User: A tryptophan on one of the target's helices lies against two helices of my 69-residue minibinder. The target is an Lsr2 family protein from Parenemella sanctibonifatiensis.

Target sequence: MAQRMHIILEDDIDGSKASHTIQFSVDGTAYEIDLNDSNEVKFREAMAQWIGHARKLPAGAAPTTKRSKRSRQTIGTPDTVVRAWAQSNGIEVSERGRVSREVRERYEAAH

Starting binder: PSEAESMRILRRFFRKMKRALESDGGVDLDELEREYKEIAKKLGDAFRILLQVIYVAFRKKLKRKLASS

Modelled complex:
């Protein structure tokens, strides 16, 4: 008789069935947590508020130094970089305005 | 407390957790949990959820670290 093994991921907060494993860092320390769909959404929304508040800090008030680097890769990729890549790959893009979401998604998939 | 004050409280506590993970011993988990509970009472919903998830992740990481030593 064949033995089947099922690995059931449990939400670390409430013990329900989890569908996500999330890896993140705080102050340079890496963490991992397993969450169901509801708790993942709540966590990501809370992280967004945390990040948004941190950006309001004073040293210039305005985030004019937000070009403060490539601290994040996936979100911070400039439209100019994505557009240049698309042009090099024969993908049609406008020279003005925003890079379309589809072009950006193709860029992300290639990188 | 204001959002700015809440962030300062959270940042201080997150550093305390980091130090606990870096320490070979002397982690007073009962005191750490008491501090967690007191901070959670002060926070609005979003920051309380943030704290809860990170604290649970911290305890999971700590448990795994102790089990492998």
């Amino acid at each position: 008789m064949a033995q089947r093994m099922h690995i059931i991921l449990e939400d670390d907060i409430d013990g329900s069935k989890a569908s996500h494993t999330i890896q993140f860092s705080v102050d340079g320390t890496a963490y991992e947590i397993d969450l169901n769909d509801s708790n993942e959404v709540k966590f990501r929304e809370a992280m967004a508020q945390w990040i948004g508040h941190a950006r309001k800090l004073p040293a210039g008030a305005a985030p004019t130094t937000k070009r403060s680097k490539r601290s994040r890769q996936t979100i911070g990729t400039p439209d100019t970089v994505v557009r240049a890549w698309a042009q090099s790959n024969g993908i049609e893009v406008s020279e003005r305005g925003r890079v379309s979401r589809e072009v950006r998604e193709r860029y992300e998939a290639a990188h | 407390p204001s959002e700015a004050e809440s962030m300062r409280i959270l940042r201080r506590f997150f550093r305390k957790m980091k130090r606990a993970l870096e320490s070979d011993g002397g982690v007073d988990l009962d005191e750490l949990e008491r501090e967690y509970k007191e901070i959670a009472k002060k926070l609005g919903d979003a920051f309380r959820i943030l704290l809860q998830v990170i604290y649970v992740a911290f305890r999971k990481k700590l448990k795994r670290k102790l089990a492998s030593s």

How do they fit together?

Advisor: That tryptophan is target Trp50. Binder helix 1 covers it and neighboring target His53, while helix 3 runs from the same patch across target Phe43 to strands bearing Phe24, Tyr31 and Ile33. All structures and binding effects here are computed, and none has been tested experimentally.

User: Is the binder swap p.Glu3His something I'd regret ordering?

Advisor: Not really; predicted binding is about unchanged. On helix 1, the glutamate rests against target His53. Histidine keeps that contact and adds a hydrogen bond, to no evident benefit. The starting design remains the incumbent, the best so far and the basis for the next candidate.

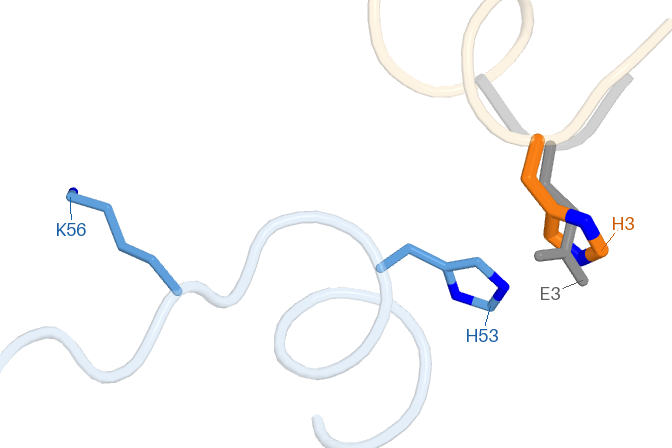
Binder swap p.Glu3His beside target His53 and Lys56, with the old side chain gray, the new one orange and target residues blue. These views use one predicted model apiece and draw its polar contacts as dashes; the description keeps to bonds found in a majority of the models.

User: Is p.Glu3Asn with p.Leu10Met deleterious to binding?

Advisor: No, the pair is predicted to be advantageous, and both swaps enter the incumbent. These helix 1 positions keep their partners: binder Asn3 meets target His53, and binder Met10 meets target Trp50. Binder Arg11 now also reaches that tryptophan, while binder Leu50 leaves target Ala46. Flexible methionine may fit the ring better, but neither swap can be credited alone.

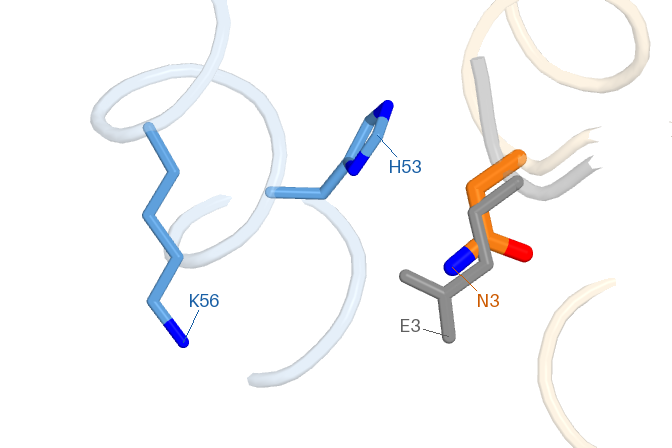
Binder swap p.Glu3Asn beside target His53 and Lys56.

User: True or false: the candidate with p.Lys37Glu and p.Ala46Pro binds less tightly than the incumbent.

Advisor: False; it is modelled to bind more tightly and becomes the incumbent. Binder position 37, on helix 2, has no lasting target contact either way. On helix 3, proline keeps the alanine's contact with target Gln49 and adds target Ala46, which binder Leu50 also regains. Binder Arg11 loses a salt bridge to target Asp27. Proline may steady the start of its helix, though the swaps' effects aren't separated.

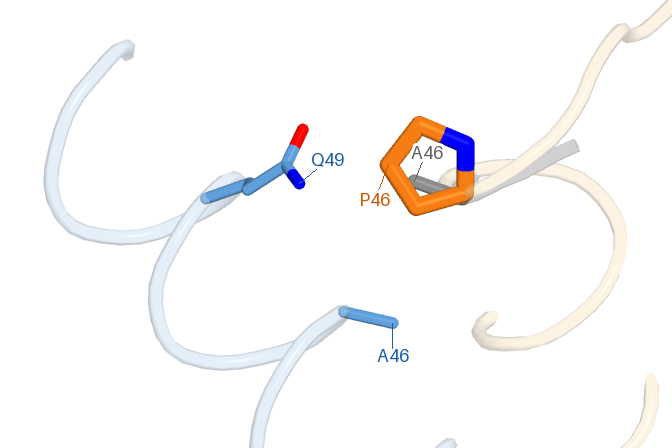
Binder swap p.Ala46Pro with target Ala46 and Gln49.

User: After p.Met7Ile and p.Ala57Met, does the binder attach better?

Advisor: No, it is predicted to attach far less well. In the incumbent, Met7 on helix 1 lies against target Trp50, His53 and Ala54, and binder Ala57 on helix 3 nestles among target Phe24, Tyr31 and Ile33. The candidate can't be placed reliably on the target, so crowding by the longer side chain at 57 is only a guess.

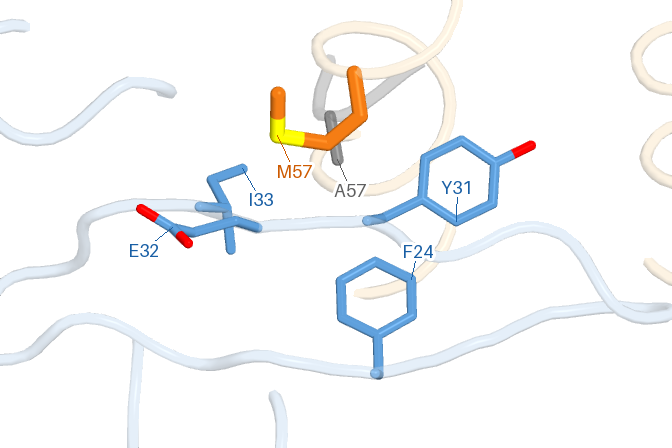
Binder swap p.Ala57Met with target Phe24, Tyr31, Glu32 and Ile33.

User: Good or bad for binding: p.Pro46Tyr with p.Phe47Leu?

Advisor: Bad, by the prediction. Tyrosine keeps the proline's partners and adds a hydrogen bond to target His53, while leucine touches target Trp50 as phenylalanine does. The contacts don't explain the decline; losing proline's rigidity or the broad aromatic face at binder position 47 might.

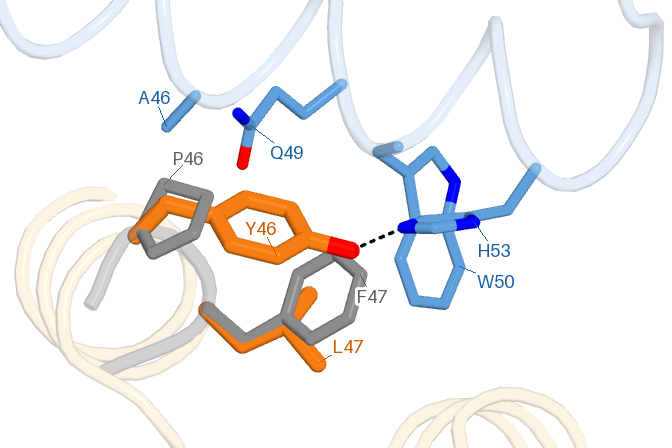
Binder swaps p.Pro46Tyr and p.Phe47Leu with target Ala46, Gln49, Trp50 and His53.

User: Would I regret ordering p.Leu50Phe with p.Lys61Ala?

Advisor: Probably; computed binding gets far worse. Binder Leu50, on helix 3, fits among target Phe43, Ala46, Met47 and Trp50, and phenylalanine loses the alanine contact. Trimming binder Lys61 removes its packing along target Thr29 to Tyr31 and its hydrogen bond to the target Ala30 backbone. Binder Arg64's salt bridge to target Glu32 also goes. Either swap could be responsible.

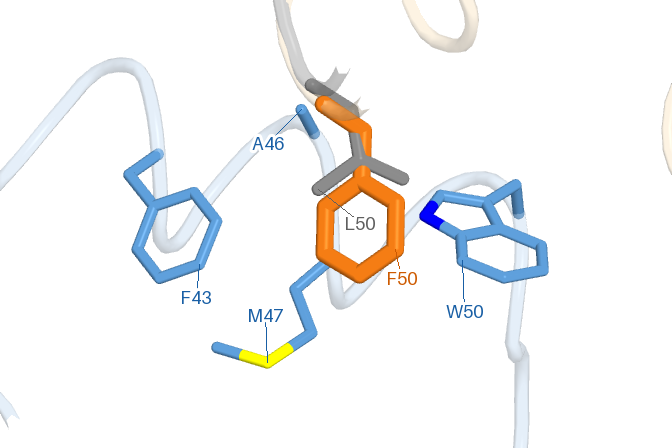
Binder swap p.Leu50Phe among target Phe43, Ala46, Met47 and Trp50.

User: Is p.Met10His deleterious?

Advisor: Yes, severely so in the model. Histidine still touches target Trp50 and even hydrogen-bonds to it, but binder Met7 loses target Ala54 and binder Leu50 loses target Met47. This spot seems to prefer a pliable, nonpolar side chain, perhaps because one hydrogen bond can't repay stripping water from a polar ring.

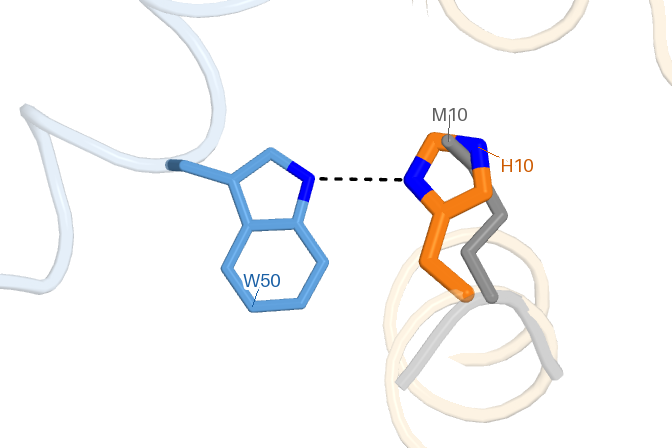
Binder swap p.Met10His at target Trp50, with the old binder laid onto the new pose.

User: True or false: p.Lys18Arg with p.Lys61Ala binds less tightly than the incumbent.

Advisor: True, weaker binding is expected. On helix 1, arginine trades the lysine's hydrogen bond to the target Asp27 backbone for a salt bridge with that residue. Binder Ala61 only grazes target Tyr31, giving up the hold on target Thr29 and Ala30, and binder Arg64 again loses its salt bridge. Suspicion falls on p.Lys61Ala, though this pair doesn't isolate it.

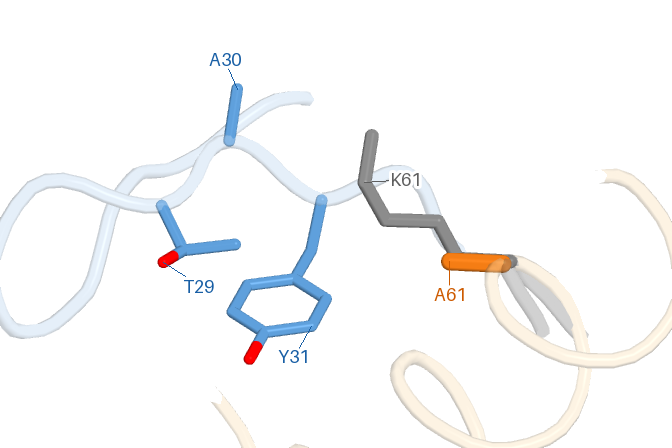
Binder swap p.Lys61Ala beside target Thr29, Ala30 and Tyr31.

User: Could you say whether p.Val53Ala makes the binder attach better?

Advisor: It attaches much less well in the prediction. From the middle of helix 3, valine touches target Ile13, Ile33 and Phe43, whereas alanine reaches only the last. Binder Arg11, Leu50 and Ala57 also shed contacts. The smaller side chain plausibly leaves this hydrophobic patch underfilled in this design.

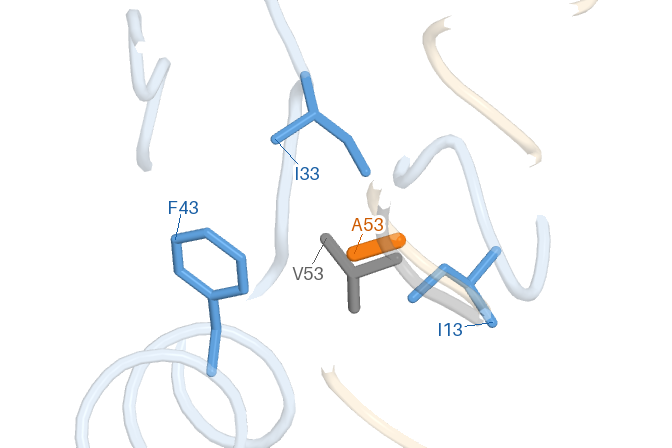
Binder swap p.Val53Ala with target Ile13, Ile33 and Phe43.

User: Good or bad: p.Arg11Ile with p.Phe14Leu?

Advisor: Bad for modelled binding. On helix 1, isoleucine preserves the arginine's contact with target Trp50. Leucine keeps target Val26 but, unlike phenylalanine, misses the tryptophan. That lost aromatic contact may outweigh a new salt bridge from binder Lys18 to target Asp27, although either swap could contribute.

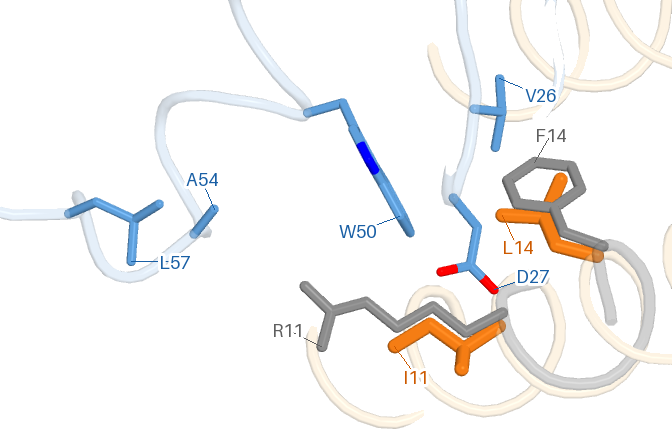
Binder swaps p.Arg11Ile and p.Phe14Leu near target Val26, Asp27 and Trp50.

User: Is p.Ala57Phe an order I'd regret?

Advisor: Probably; predicted binding is far worse. No dependable bound arrangement emerges, so the new contacts are unknown. Alanine already sits close against target Phe24, Tyr31 and Ile33. Together with the earlier methionine candidate, this suggests there is little room for more.

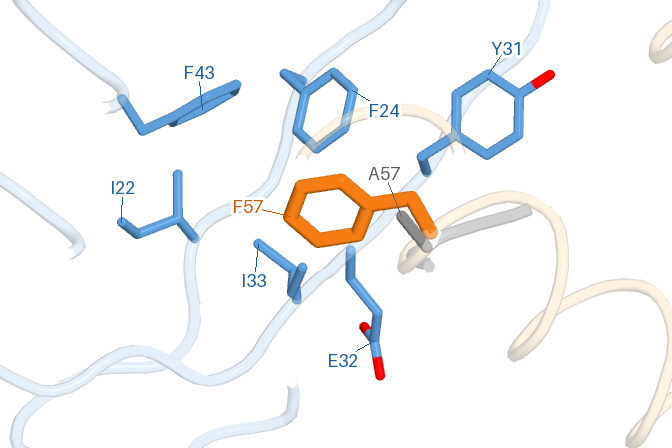
Binder swap p.Ala57Phe, laid onto the earlier design's pose, near target Phe24, Tyr31 and Ile33.

User: Is p.Ile49Phe deleterious to binding?

Advisor: No, it is computed to be advantageous and joins the incumbent. On helix 3, isoleucine touches only target Lys42, while phenylalanine also reaches target Asn39 and Phe43. The ring probably helps by covering more of that target helix and extending the hydrophobic interface.

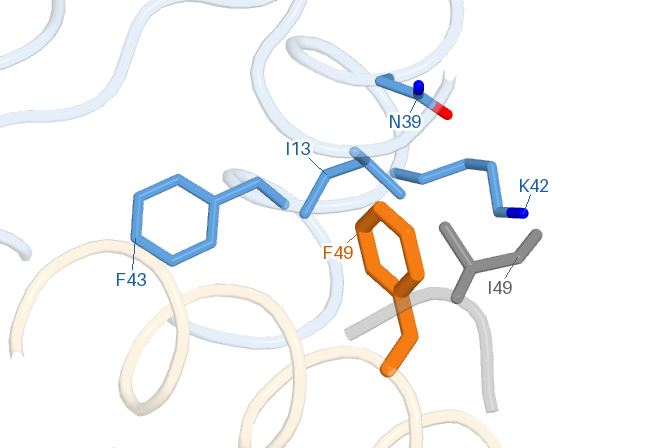
Binder swap p.Ile49Phe with target Ile13, Asn39, Lys42 and Phe43.

User: True or false: p.Lys18Arg alone weakens binding.

Advisor: False; predicted binding is roughly equal, so the incumbent keeps lysine. The backbone hydrogen bond to target Asp27 gives way to packing and a salt bridge there, apparently an even trade. That strengthens the case against p.Lys61Ala in the earlier pair.

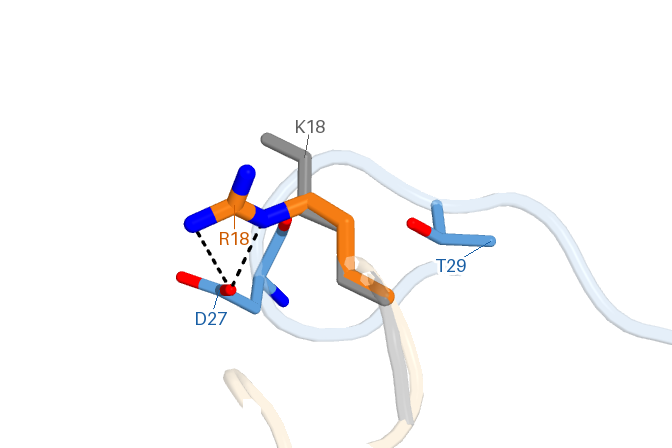
Binder swap p.Lys18Arg near target Asp27 and Thr29, with the old binder laid onto the new pose.

User: On this incumbent, does p.Val53Ala make the binder attach better?

Advisor: No, it is expected to attach about as before, and valine stays. Alanine again keeps target Phe43 and loses target Ile13 and Ile33, as binder Val56 loses them too. However, binder Phe49 now reaches target Ile13. That ring is the only sequence difference from the earlier alanine candidate, so it likely compensates for the missing bulk.

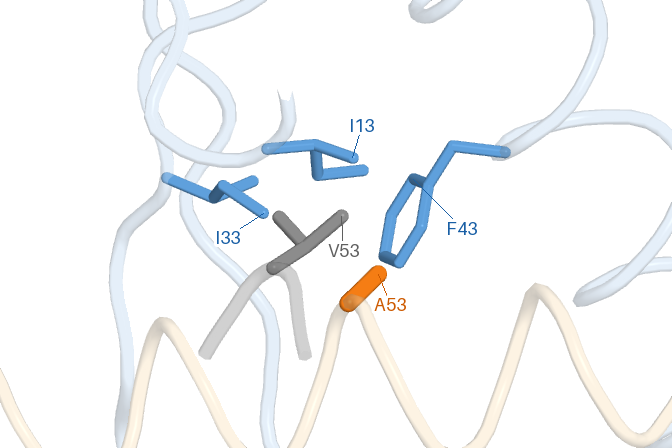
Binder swap p.Val53Ala among target Ile13, Ile33 and Phe43.

User: Good or bad for binding: p.Phe49Gln with p.Leu50Trp?

Advisor: Very bad, as modelled. Glutamine merely brushes target Lys42, giving up target Asn39 and Phe43. The new tryptophan keeps target Phe43 and Trp50 but loses target Ala46 and Met47, and binder Arg11 and Phe14 come off target Trp50. Its bulk may push helix 1 away, though losing the phenylalanine could matter too.

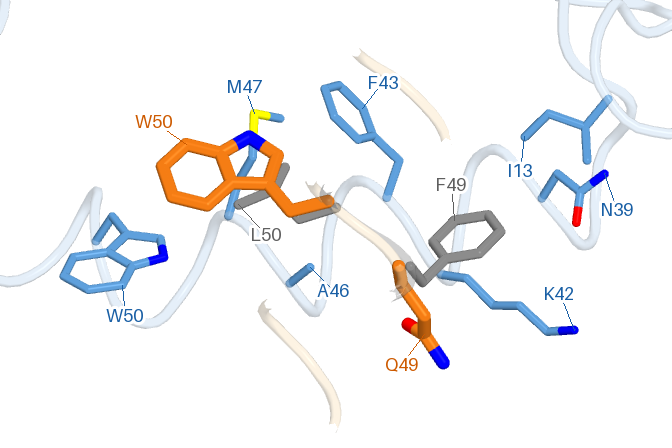
Binder swaps p.Phe49Gln and p.Leu50Trp near target Asn39, Lys42, Phe43, Ala46, Met47 and Trp50.

User: Would I regret ordering p.Val53Tyr with p.Val56Trp?

Advisor: Probably; expected binding falls steeply. Tyrosine loses target Ile33, reaches target Lys42 and hydrogen-bonds to target Asn39, while binder Phe49 loses target Asn39 and Phe43. A turn along helix 3, tryptophan keeps target Ile13 but drops the valine's contacts with target Asp12 and Ile33. The two large rings seem to disrupt existing packing, with neither singled out.

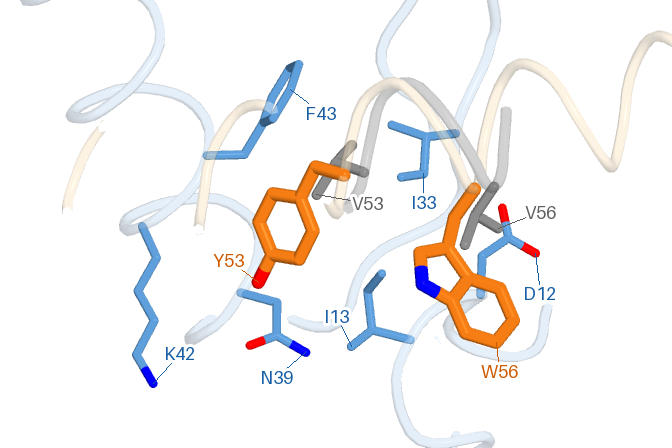
Binder swaps p.Val53Tyr and p.Val56Trp near target Asp12, Ile13, Ile33, Asn39, Lys42 and Phe43.

User: Which design is best overall?

Advisor: The incumbent carrying p.Glu3Asn, p.Leu10Met, p.Lys37Glu, p.Ala46Pro and p.Ile49Phe. It is predicted to bind far better than the start, with a confidently modelled interface.

Final binder: PSNAESMRIMRRFFRKMKRALESDGGVDLDELEREYEEIAKKLGDPFRFLLQVIYVAFRKKLKRKLASS

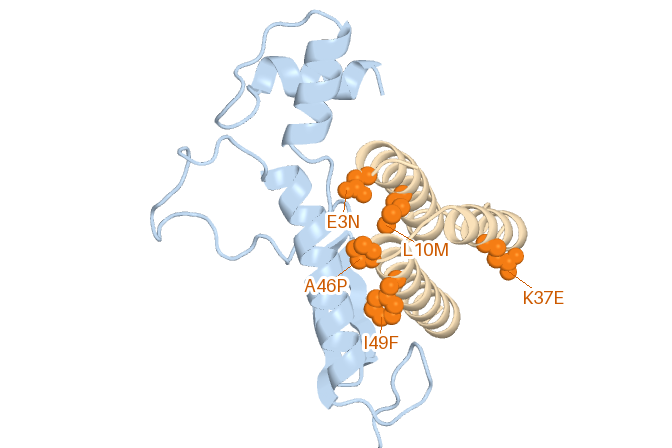
The whole final complex, with the target pale blue, the binder pale orange and side chains that differ from the start as orange spheres.

User: So what does this target want from a binder?

Advisor: The predictions favor a closely fitted hydrophobic face. Binder Met7, Met10, Phe14, Phe47 and Leu50 surround target Trp50, with proline at binder position 46 alongside. Near target Phe43, they favor an aromatic ring at binder position 49 and compact valines at 53 and 56, with alanine tolerated at 53 only when that ring is present. Binder position 57 appears to need a tiny side chain against the target's strands.

At the rim, the predictions favor long, positive side chains: lysine or arginine at binder position 18 for target Asp27, and binder Lys61 along the target backbone. They argue against histidine at binder position 10 and bulk at 57 and, less certainly because those swaps come in pairs, against large rings at 50, 53 and 56. They do not favor gaining a hydrogen bond at the cost of snug packing.